# Substitutions in a minibinder against a NusG family protein

The target was a transcription termination/antitermination NusG family protein from Eubacteriales.

Target sequence: MKWYVLQVMTGMEDQIRKQLAHKGIHASVPHEMRVLRSGGKWLQREYILIPSYVFVQIDYTAALFYVLKETSGIIKLLGNGGQPSPLSPNEEDWIITWENPLEPSTVRFVEMGGYQVISGPLTGQNIKILKIDRHRRRAKVEISILGKPKITYLSLEVLKEF

Starting binder sequence: MDVEELLENVKRIKKLFKENKGDEQYFEAFMSLLSEIYEVVGKEDKKEVKDLLKEVDEIEDSDDDDDEEMYKKRLKVLDKAIKLLEKAAKR

Predicted starting complex, target first:
Amino acid sequence: MKWYVLQVMTGMEDQIRKQLAHKGIHASVPHEMRVLRSGGKWLQREYILIPSYVFVQIDYTAALFYVLKETSGIIKLLGNGGQPSPLSPNEEDWIITWENPLEPSTVRFVEMGGYQVISGPLTGQNIKILKIDRHRRRAKVEISILGKPKITYLSLEVLKEF
Amino acid sequence: MDVEELLENVKRIKKLFKENKGDEQYFEAFMSLLSEIYEVVGKEDKKEVKDLLKEVDEIEDSDDDDDEEMYKKRLKVLDKAIKLLEKAAKR
Repeated sequence: MKWYVLQVMTGMEDQIRKQLAHKGIHASVPHEMRVLRSGGKWLQREYILIPSYVFVQIDYTAALFYVLKETSGIIKLLGNGGQPSPLSPNEEDWIITWENPLEPSTVRFVEMGGYQVISGPLTGQNIKILKIDRHRRRAKVEISILGKPKITYLSLEVLKEF
Repeated sequence: MDVEELLENVKRIKKLFKENKGDEQYFEAFMSLLSEIYEVVGKEDKKEVKDLLKEVDEIEDSDDDDDEEMYKKRLKVLDKAIKLLEKAAKR
């Protein structure tokens, strides 16, 4: 079996994962945990890491794709040259890690506007940091999916210094 | 996705954004589509998409906006994207 990427209607990712699980098809929708302050209390929310994407573990056949298309909200299997392409081994390692909600990466901010990544998802080999937003505690990142760049956002925790 | 599918998807994002009090996940979902919008639209629309990308970067880089101001700015961007995609779909 290999991992493939379904492109789906935004907002239907978890519903589609559940429908596929009911059909005996293993699927993953990566999430991360964000901690938000609201009304004087700390709240935790799960956020979808890669909107509109559902990752599926299948032995691909053209016949299976037609079965998948019966699920409402599935647009297509992503791939190259008009055929679905499986994830690379490095990309598959991420899917296994991402089946549980990811915790924020720990970052230390230093003088002169610099930063150091201490731990967490931002240390991943397939992740390129494009921008750190200290105020929103978010990183704009580029990840590799099917060998192509995809922009997404990962949350941060700030390691206190001084 | 093609232009019509992108249009339908961005309309759905706007609906979810409004229904969920401007929850940032929906604007993040929109931002994740911007490169695909750029690639799919014709040359005559690429300038407008670039301008939209710049507007998004300015909104997301702002340190001074409160939640209501941010909501209004993000909603305006979503509306601009929908109008752009509607024009692109007619071509």

Nothing was measured in the lab: the structures were predicted, and each effect was judged from the computed interface.

## Phenylalanine in place of Ser32

Phenylalanine in place of Ser32, in the binder's second helix, was predicted to stabilize the complex. Serine had only grazed the target's Pro51, Lys150 and Ile151, whereas the ring settled against Ile50, Pro51, Tyr53 and Lys150. It probably filled a largely nonpolar patch that serine was too small and polar to cover. This mutant became the best design so far.

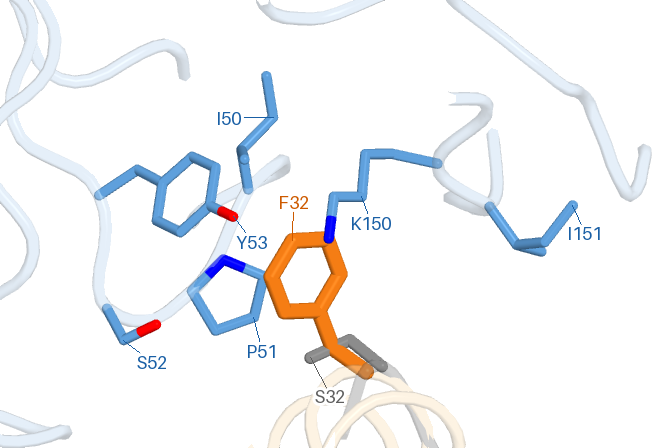
Phenylalanine (orange) in place of Ser32 (gray), with target residues in blue, including Ile50, Pro51, Tyr53 and Lys150. Only one of the repeated predictions is pictured each time, with dashes for its possible hydrogen bonds; the text goes by what most predictions agree on, which may be fewer bonds.

## Tryptophan in place of Glu8

The calculation disfavored tryptophan in place of Glu8, in the first helix, and it was dropped. Either side chain rested on the target's Met9, but in the mutant the binder's Asn9 lost its own contact with that methionine. The bulky ring may have disturbed its neighbor without finding a new partner.

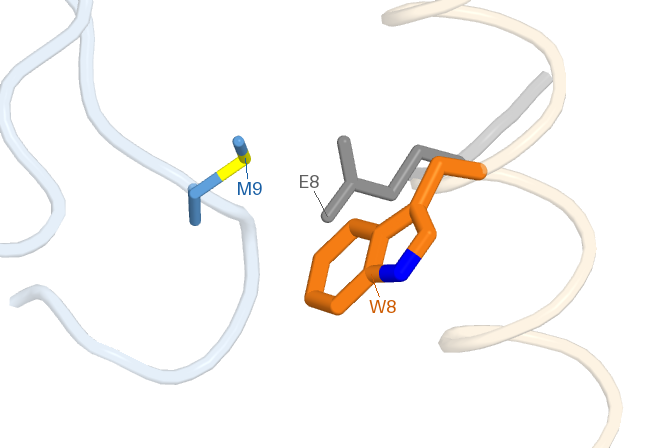
Tryptophan in place of Glu8, beside the target's Met9.

## Leucine in place of Val77

Leucine in place of Val77, in the fourth helix, left the prediction essentially unchanged and was not kept. Neither residue had a lasting contact with the target, so the larger side chain apparently had nothing to add.

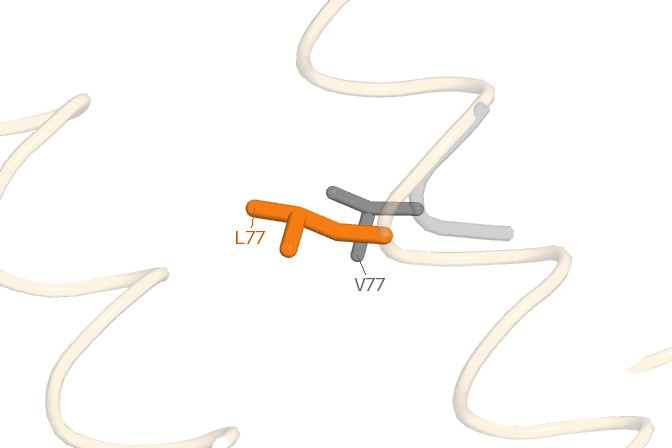
Leucine in place of Val77, with no target residue near enough to show.

## Glutamine in place of Asn9 and methionine in place of Glu60

Glutamine in place of Asn9, with methionine in place of Glu60, had a neutral predicted effect, and neither was retained. Glutamine preserved the hydrogen bonds to the target's Thr10 and traded contact with Met9 for contact with Ile75 and a hydrogen bond to the Val8 backbone. In the third helix, methionine lay against the target's Tyr153, and the backbone hydrogen bond to Arg136 disappeared. Gains and losses may have cancelled.

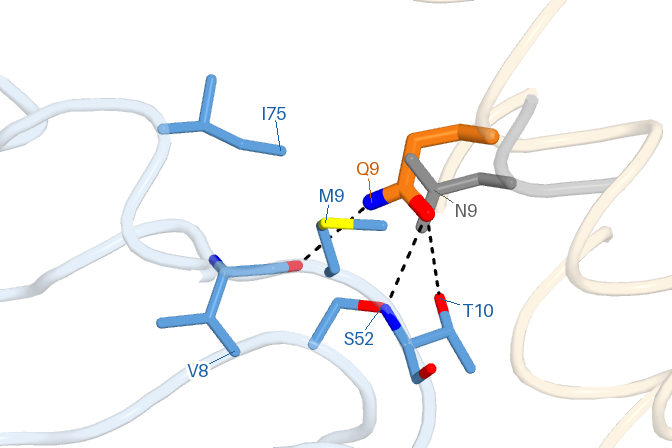
Glutamine in place of Asn9, with the target's Val8, Met9, Thr10 and Ile75.

## Valine in place of Glu8

Valine in place of Glu8 was expected neither to help nor to hurt, and glutamate stayed. The shorter side chain only brushed the target's Met9. Close contact from this position therefore seemed dispensable, suggesting that tryptophan's trouble had been its bulk rather than the loss of glutamate.

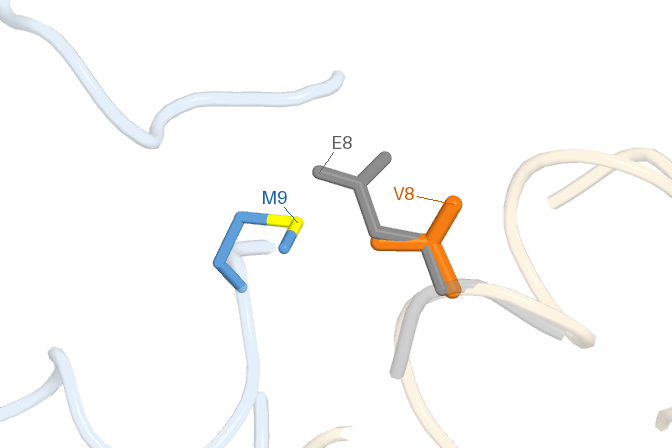
Valine in place of Glu8, beside the target's Met9.

## Aspartate in place of Glu60

The calculation was indifferent to aspartate in place of Glu60, which was set aside. Aspartate formed a salt bridge with the target's Lys140 and a hydrogen bond with Tyr153, but the binder's backbone at positions 60 and 62 stopped bonding to the target's Arg136. One set of polar contacts appeared to replace another of similar worth.

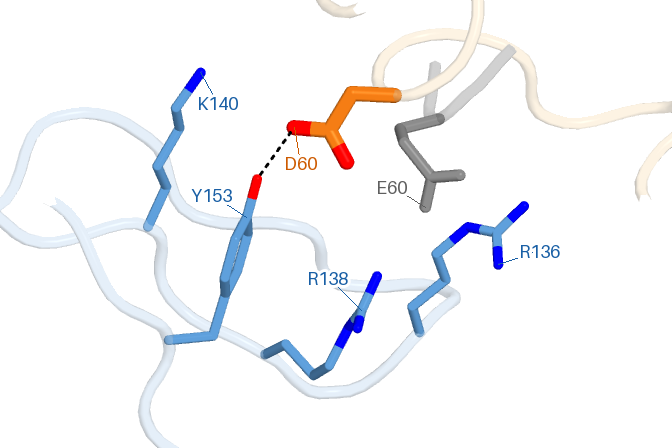
Aspartate in place of Glu60, with the target's Arg136, Lys140 and Tyr153.

## Histidine in place of Glu36 and glutamate in place of Asp61

Histidine in place of Glu36, together with glutamate in place of Asp61, was predicted to destabilize the complex severely, and the pair was rejected. Glu36, in the second helix, had hydrogen-bonded to the target's Gln7, which histidine scarcely reached. Position 61 kept its salt bridge with the target's Lys131. Histidine was thus the likelier cause, although neither substitution was tested alone.

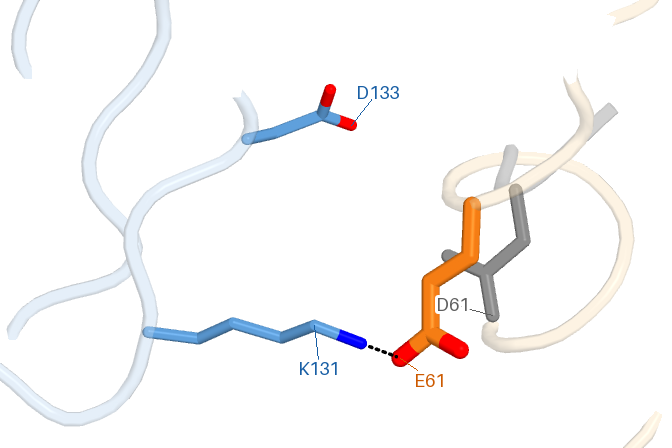
Glutamate in place of Asp61, with the target's Lys131 and Asp133.

## Tyrosine in place of Glu24

Tyrosine in place of Glu24, early in the second helix, had a strongly negative predicted effect and was discarded. Glutamate had formed salt bridges with the target's Arg34 and Arg138 while leaning on Tyr47. Tyrosine managed only a glancing contact with Arg138, and the binder's Asp23 also lost its hydrogen bond to Tyr47. A neutral ring was probably a poor substitute for a carboxylate beside these positively charged arginines.

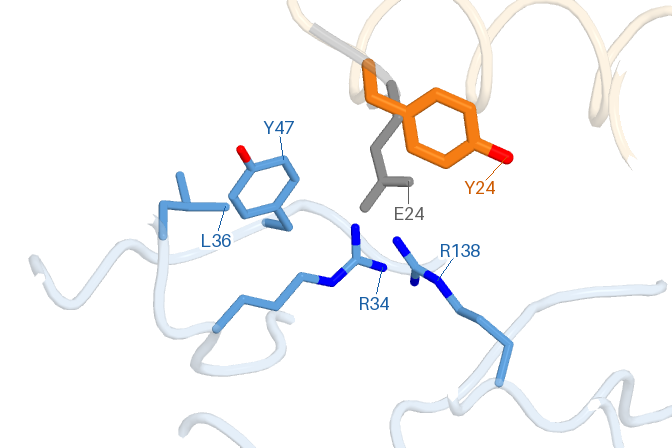
Tyrosine in place of Glu24, with the target's Arg34, Tyr47 and Arg138.

## Lysine in place of Ile59

Lysine in place of Ile59, in the third helix, made no appreciable difference to the prediction and was not adopted. Isoleucine had skimmed the target's Arg136, and lysine found no stable partner. Elsewhere, hydrogen bonds from the binder's backbone to the target's Gln7 and Arg136 vanished, perhaps offset by new links from the binder's Glu36 to Lys150 and from its Glu60 to Tyr153.

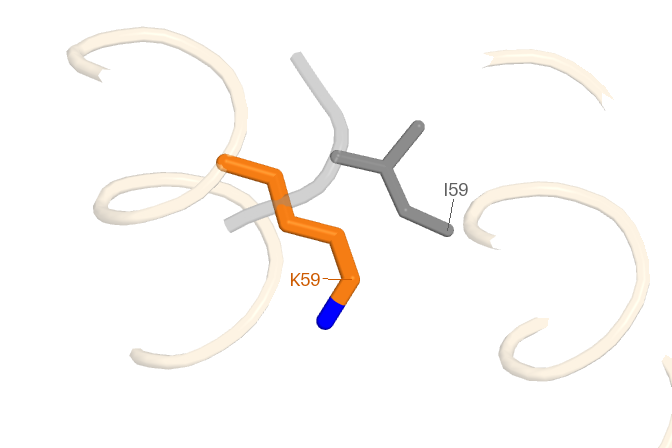
Lysine in place of Ile59, with no target residue close enough to draw.

## Tryptophan in place of Asp23 and methionine in place of Gln25

Tryptophan in place of Asp23, with methionine in place of Gln25, was neither favored nor disfavored, so the best design so far stood. From the loop before the second helix, tryptophan replaced a salt bridge to the target's Arg45 with packing and still hydrogen-bonded to Tyr47. Methionine touched the target's Ile48 as well as Tyr47. The binder's Glu24 lost its bridge to Arg138, so added packing may have balanced weaker charge pairing.

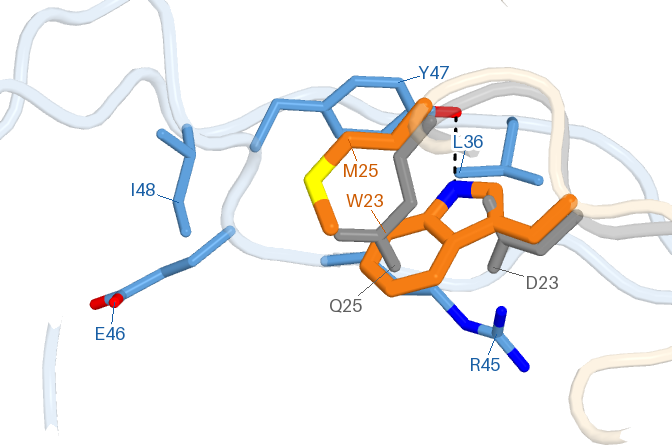
Tryptophan in place of Asp23 and methionine in place of Gln25, with the target's Arg45, Tyr47 and Ile48.

## Tryptophan in place of Met1 and valine in place of Glu60

Tryptophan in place of Met1, combined with valine in place of Glu60, was expected to hurt and was not carried forward. At the binder's N terminus, tryptophan stayed against the target's Gln7 but left Ile75 for Ser52 and Tyr53. Valine retained the backbone hydrogen bond to the target's Arg136.

Although the binder's Glu5 gained contacts, its Asp23, Glu24 and Glu36 lost polar links to the target's Tyr47, Arg138 and Gln7, respectively. Since position 60 had tolerated other residues, tryptophan was the more plausible cause, but this mutant could not separate the two.

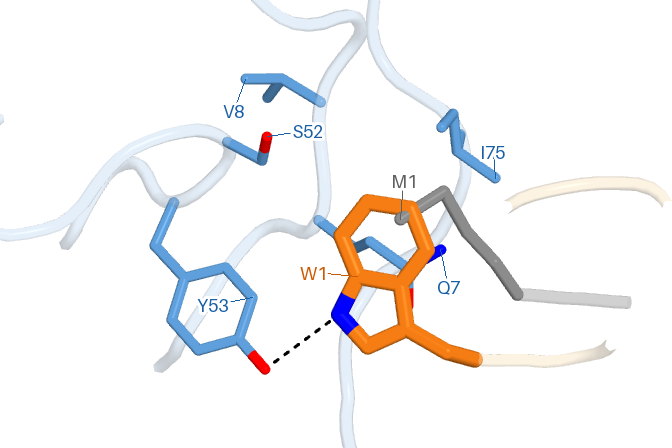
Tryptophan in place of Met1, with the target's Gln7, Ser52, Tyr53 and Ile75.

## Glutamate in place of Ala29

The calculation heavily disfavored glutamate in place of Ala29, in the second helix, so alanine remained. Both residues sat against the target's Pro51, and the contacts alone did not explain the result. Possibly a spot suited to a methyl group could not accommodate a longer, charged side chain that needed water around it.

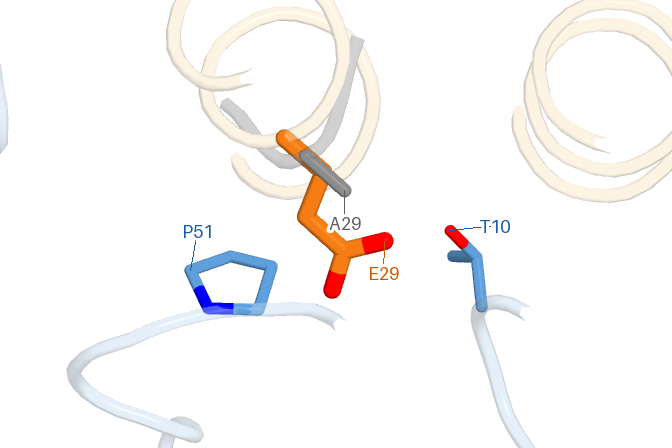
Glutamate in place of Ala29, with the target's Thr10 and Pro51.

## Aspartate in place of Glu36 and glutamine in place of Arg74

Aspartate in place of Glu36, with glutamine in place of Arg74, had a positive predicted effect. Aspartate maintained the hydrogen bond to the target's Gln7 and added a salt bridge with Lys150. In the fourth helix, glutamine made no persistent contact but removed a positive charge from beside the target's Arg136. The backbone of the binder's Phe32 also gained a hydrogen bond to Lys150.

Better charge pairing, reduced repulsion or both could have been responsible. Both substitutions joined Phe32 in the best design so far.

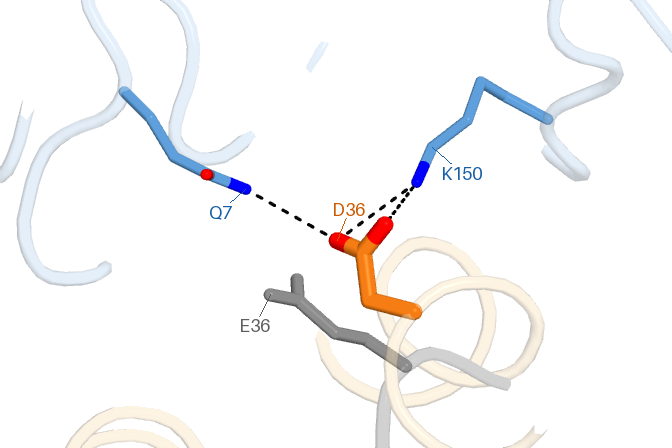
Aspartate in place of Glu36, with the target's Gln7 and Lys150.

## Glutamine in place of Arg12 and valine in place of Glu24

Against that updated design, glutamine in place of Arg12 with valine in place of Glu24 was predicted to destabilize the complex, and both were dropped. In the first helix, glutamine still touched the target's Met9 but lacked arginine's hydrogen bond to the Thr10 backbone. Valine gave up the salt bridges to the target's Arg34 and Arg138, although the binder's Glu28 picked up Arg138. The result again suggested a need for an acid at position 24, without excluding a cost at position 12.

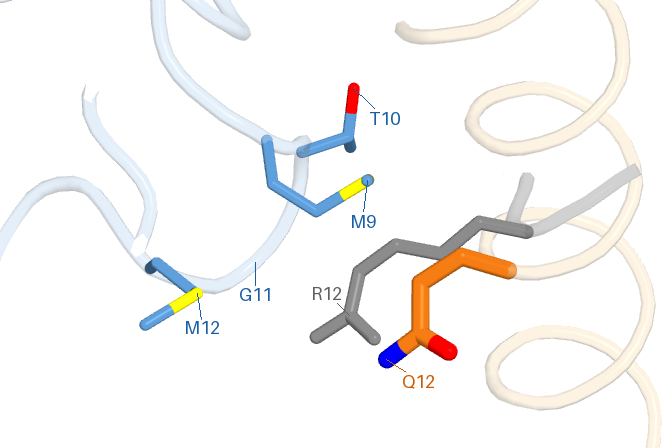
Glutamine in place of Arg12, with the target's Met9, Thr10, Gly11 and Met12.

## Leucine in place of Asp65

With leucine in place of Asp65, in a binder loop, the prediction stayed about level, and the substitution was not kept. Aspartate had rested against the target's His135 and hydrogen-bonded to it, while leucine held no regular contact. That loop interaction apparently contributed little.

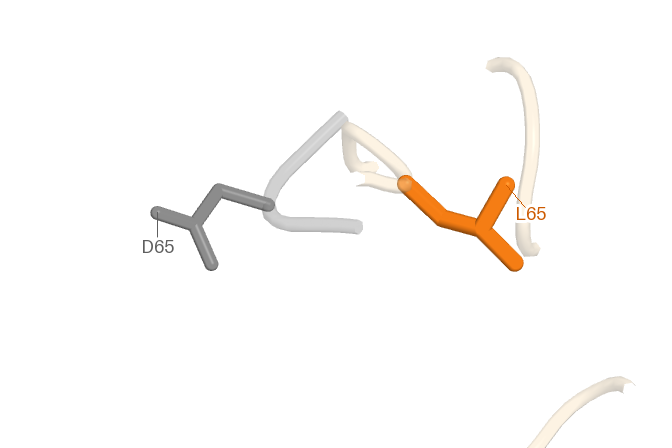
Leucine in place of Asp65, with the old binder overlaid on the new pose and no target residue near enough to show.

## Phenylalanine in place of Glu28

Phenylalanine in place of Glu28, in the second helix, was expected to hurt greatly and was rejected. Glutamate had formed a salt bridge with the target's Arg34 and touched Tyr153. The ring lay against Arg34 and Arg138, and the binder's Phe32 and Asp36 lost their hydrogen bonds to the target. As at position 24, an aromatic ring seemed unable to replace a negative charge beside the arginines.

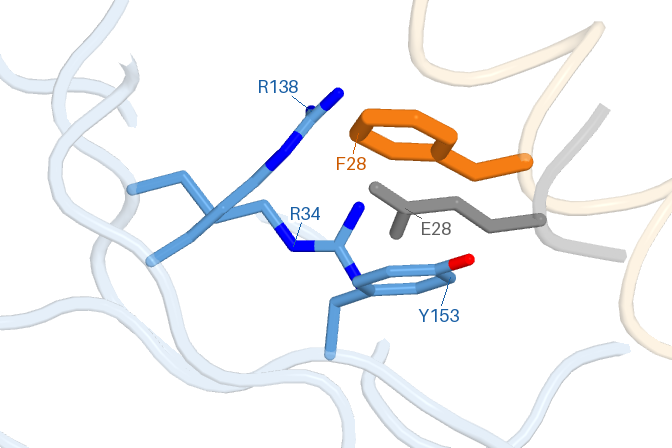
Phenylalanine in place of Glu28, with the target's Arg34, Arg138 and Tyr153.

## Asparagine in place of Arg12 and leucine in place of Asp65

Asparagine in place of Arg12, paired with leucine in place of Asp65, was neutral in the calculation, and neither was adopted. Asparagine preserved the contact with the target's Met9 and the hydrogen bond to the Thr10 backbone, while leucine again let go of His135. Because leucine alone had also been neutral, position 12 did not appear to need arginine's charge or length.

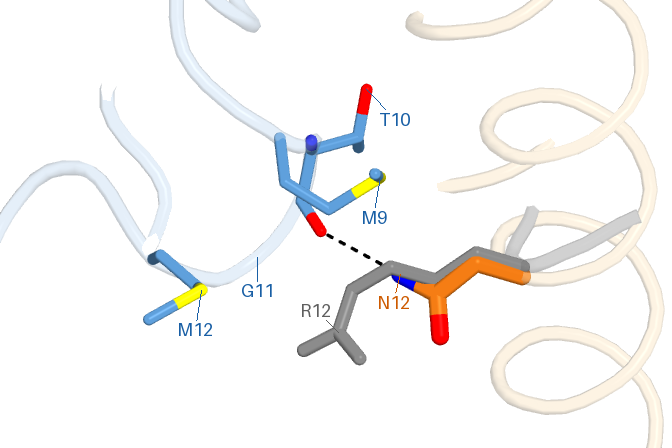
Asparagine in place of Arg12, with the target's Met9, Thr10, Gly11 and Met12.

## The resulting design

The best design overall carried phenylalanine in place of Ser32, aspartate in place of Glu36 and glutamine in place of Arg74. The calculation strongly favored it over the starting binder, and its interface was predicted with confidence.

Final binder sequence: MDVEELLENVKRIKKLFKENKGDEQYFEAFMFLLSDIYEVVGKEDKKEVKDLLKEVDEIEDSDDDDDEEMYKKQLKVLDKAIKLLEKAAKR

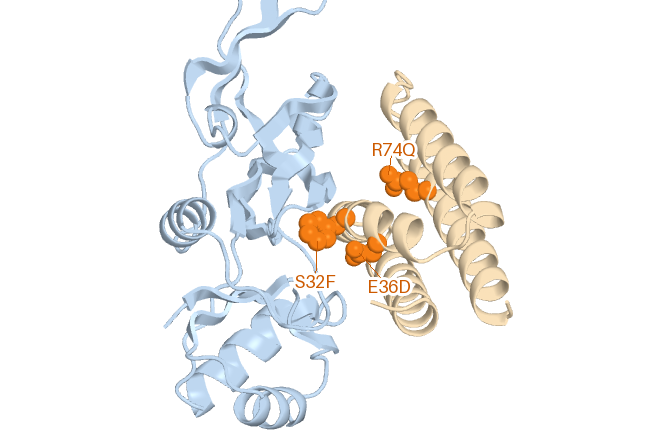
The whole final complex, with the target in pale blue, the binder in pale orange and its Phe32, Asp36 and Gln74 side chains as orange spheres.

## What the predictions favored against this target

The predictions favored a binder whose second helix matched the target's chemistry patch by patch. That meant acids at positions 24 and 28 beside the target's Arg34 and Arg138, a small alanine at 29 against Pro51, and an aromatic ring at 32 over Ile50, Pro51 and Tyr53. Aspartate at binder position 36, reaching the target's Gln7 and Lys150, was favored together with a neutral residue at 74, where arginine had faced a like charge.

Around this core, the binder's Asn9 and Arg12 hydrogen-bonded to the target's Thr10, and amide replacements that preserved those bonds were tolerated. The binder's Asp57, Glu60 and Asp61 met the basic patch at the target's Lys131 and Lys140. Substitutions at binder positions 59, 60, 65 and 77, made singly, changed little.

The predictions argued against trading the acids at 24 or 28 for aromatic rings, placing a long charged residue at 29, or putting tryptophan at 8. Histidine at 36 and tryptophan at 1 were also suspect, though each was seen only in a pair. Added bulk was favored where it covered an underused nonpolar surface, and strongly disfavored where it displaced an acid paired with the target's Arg34.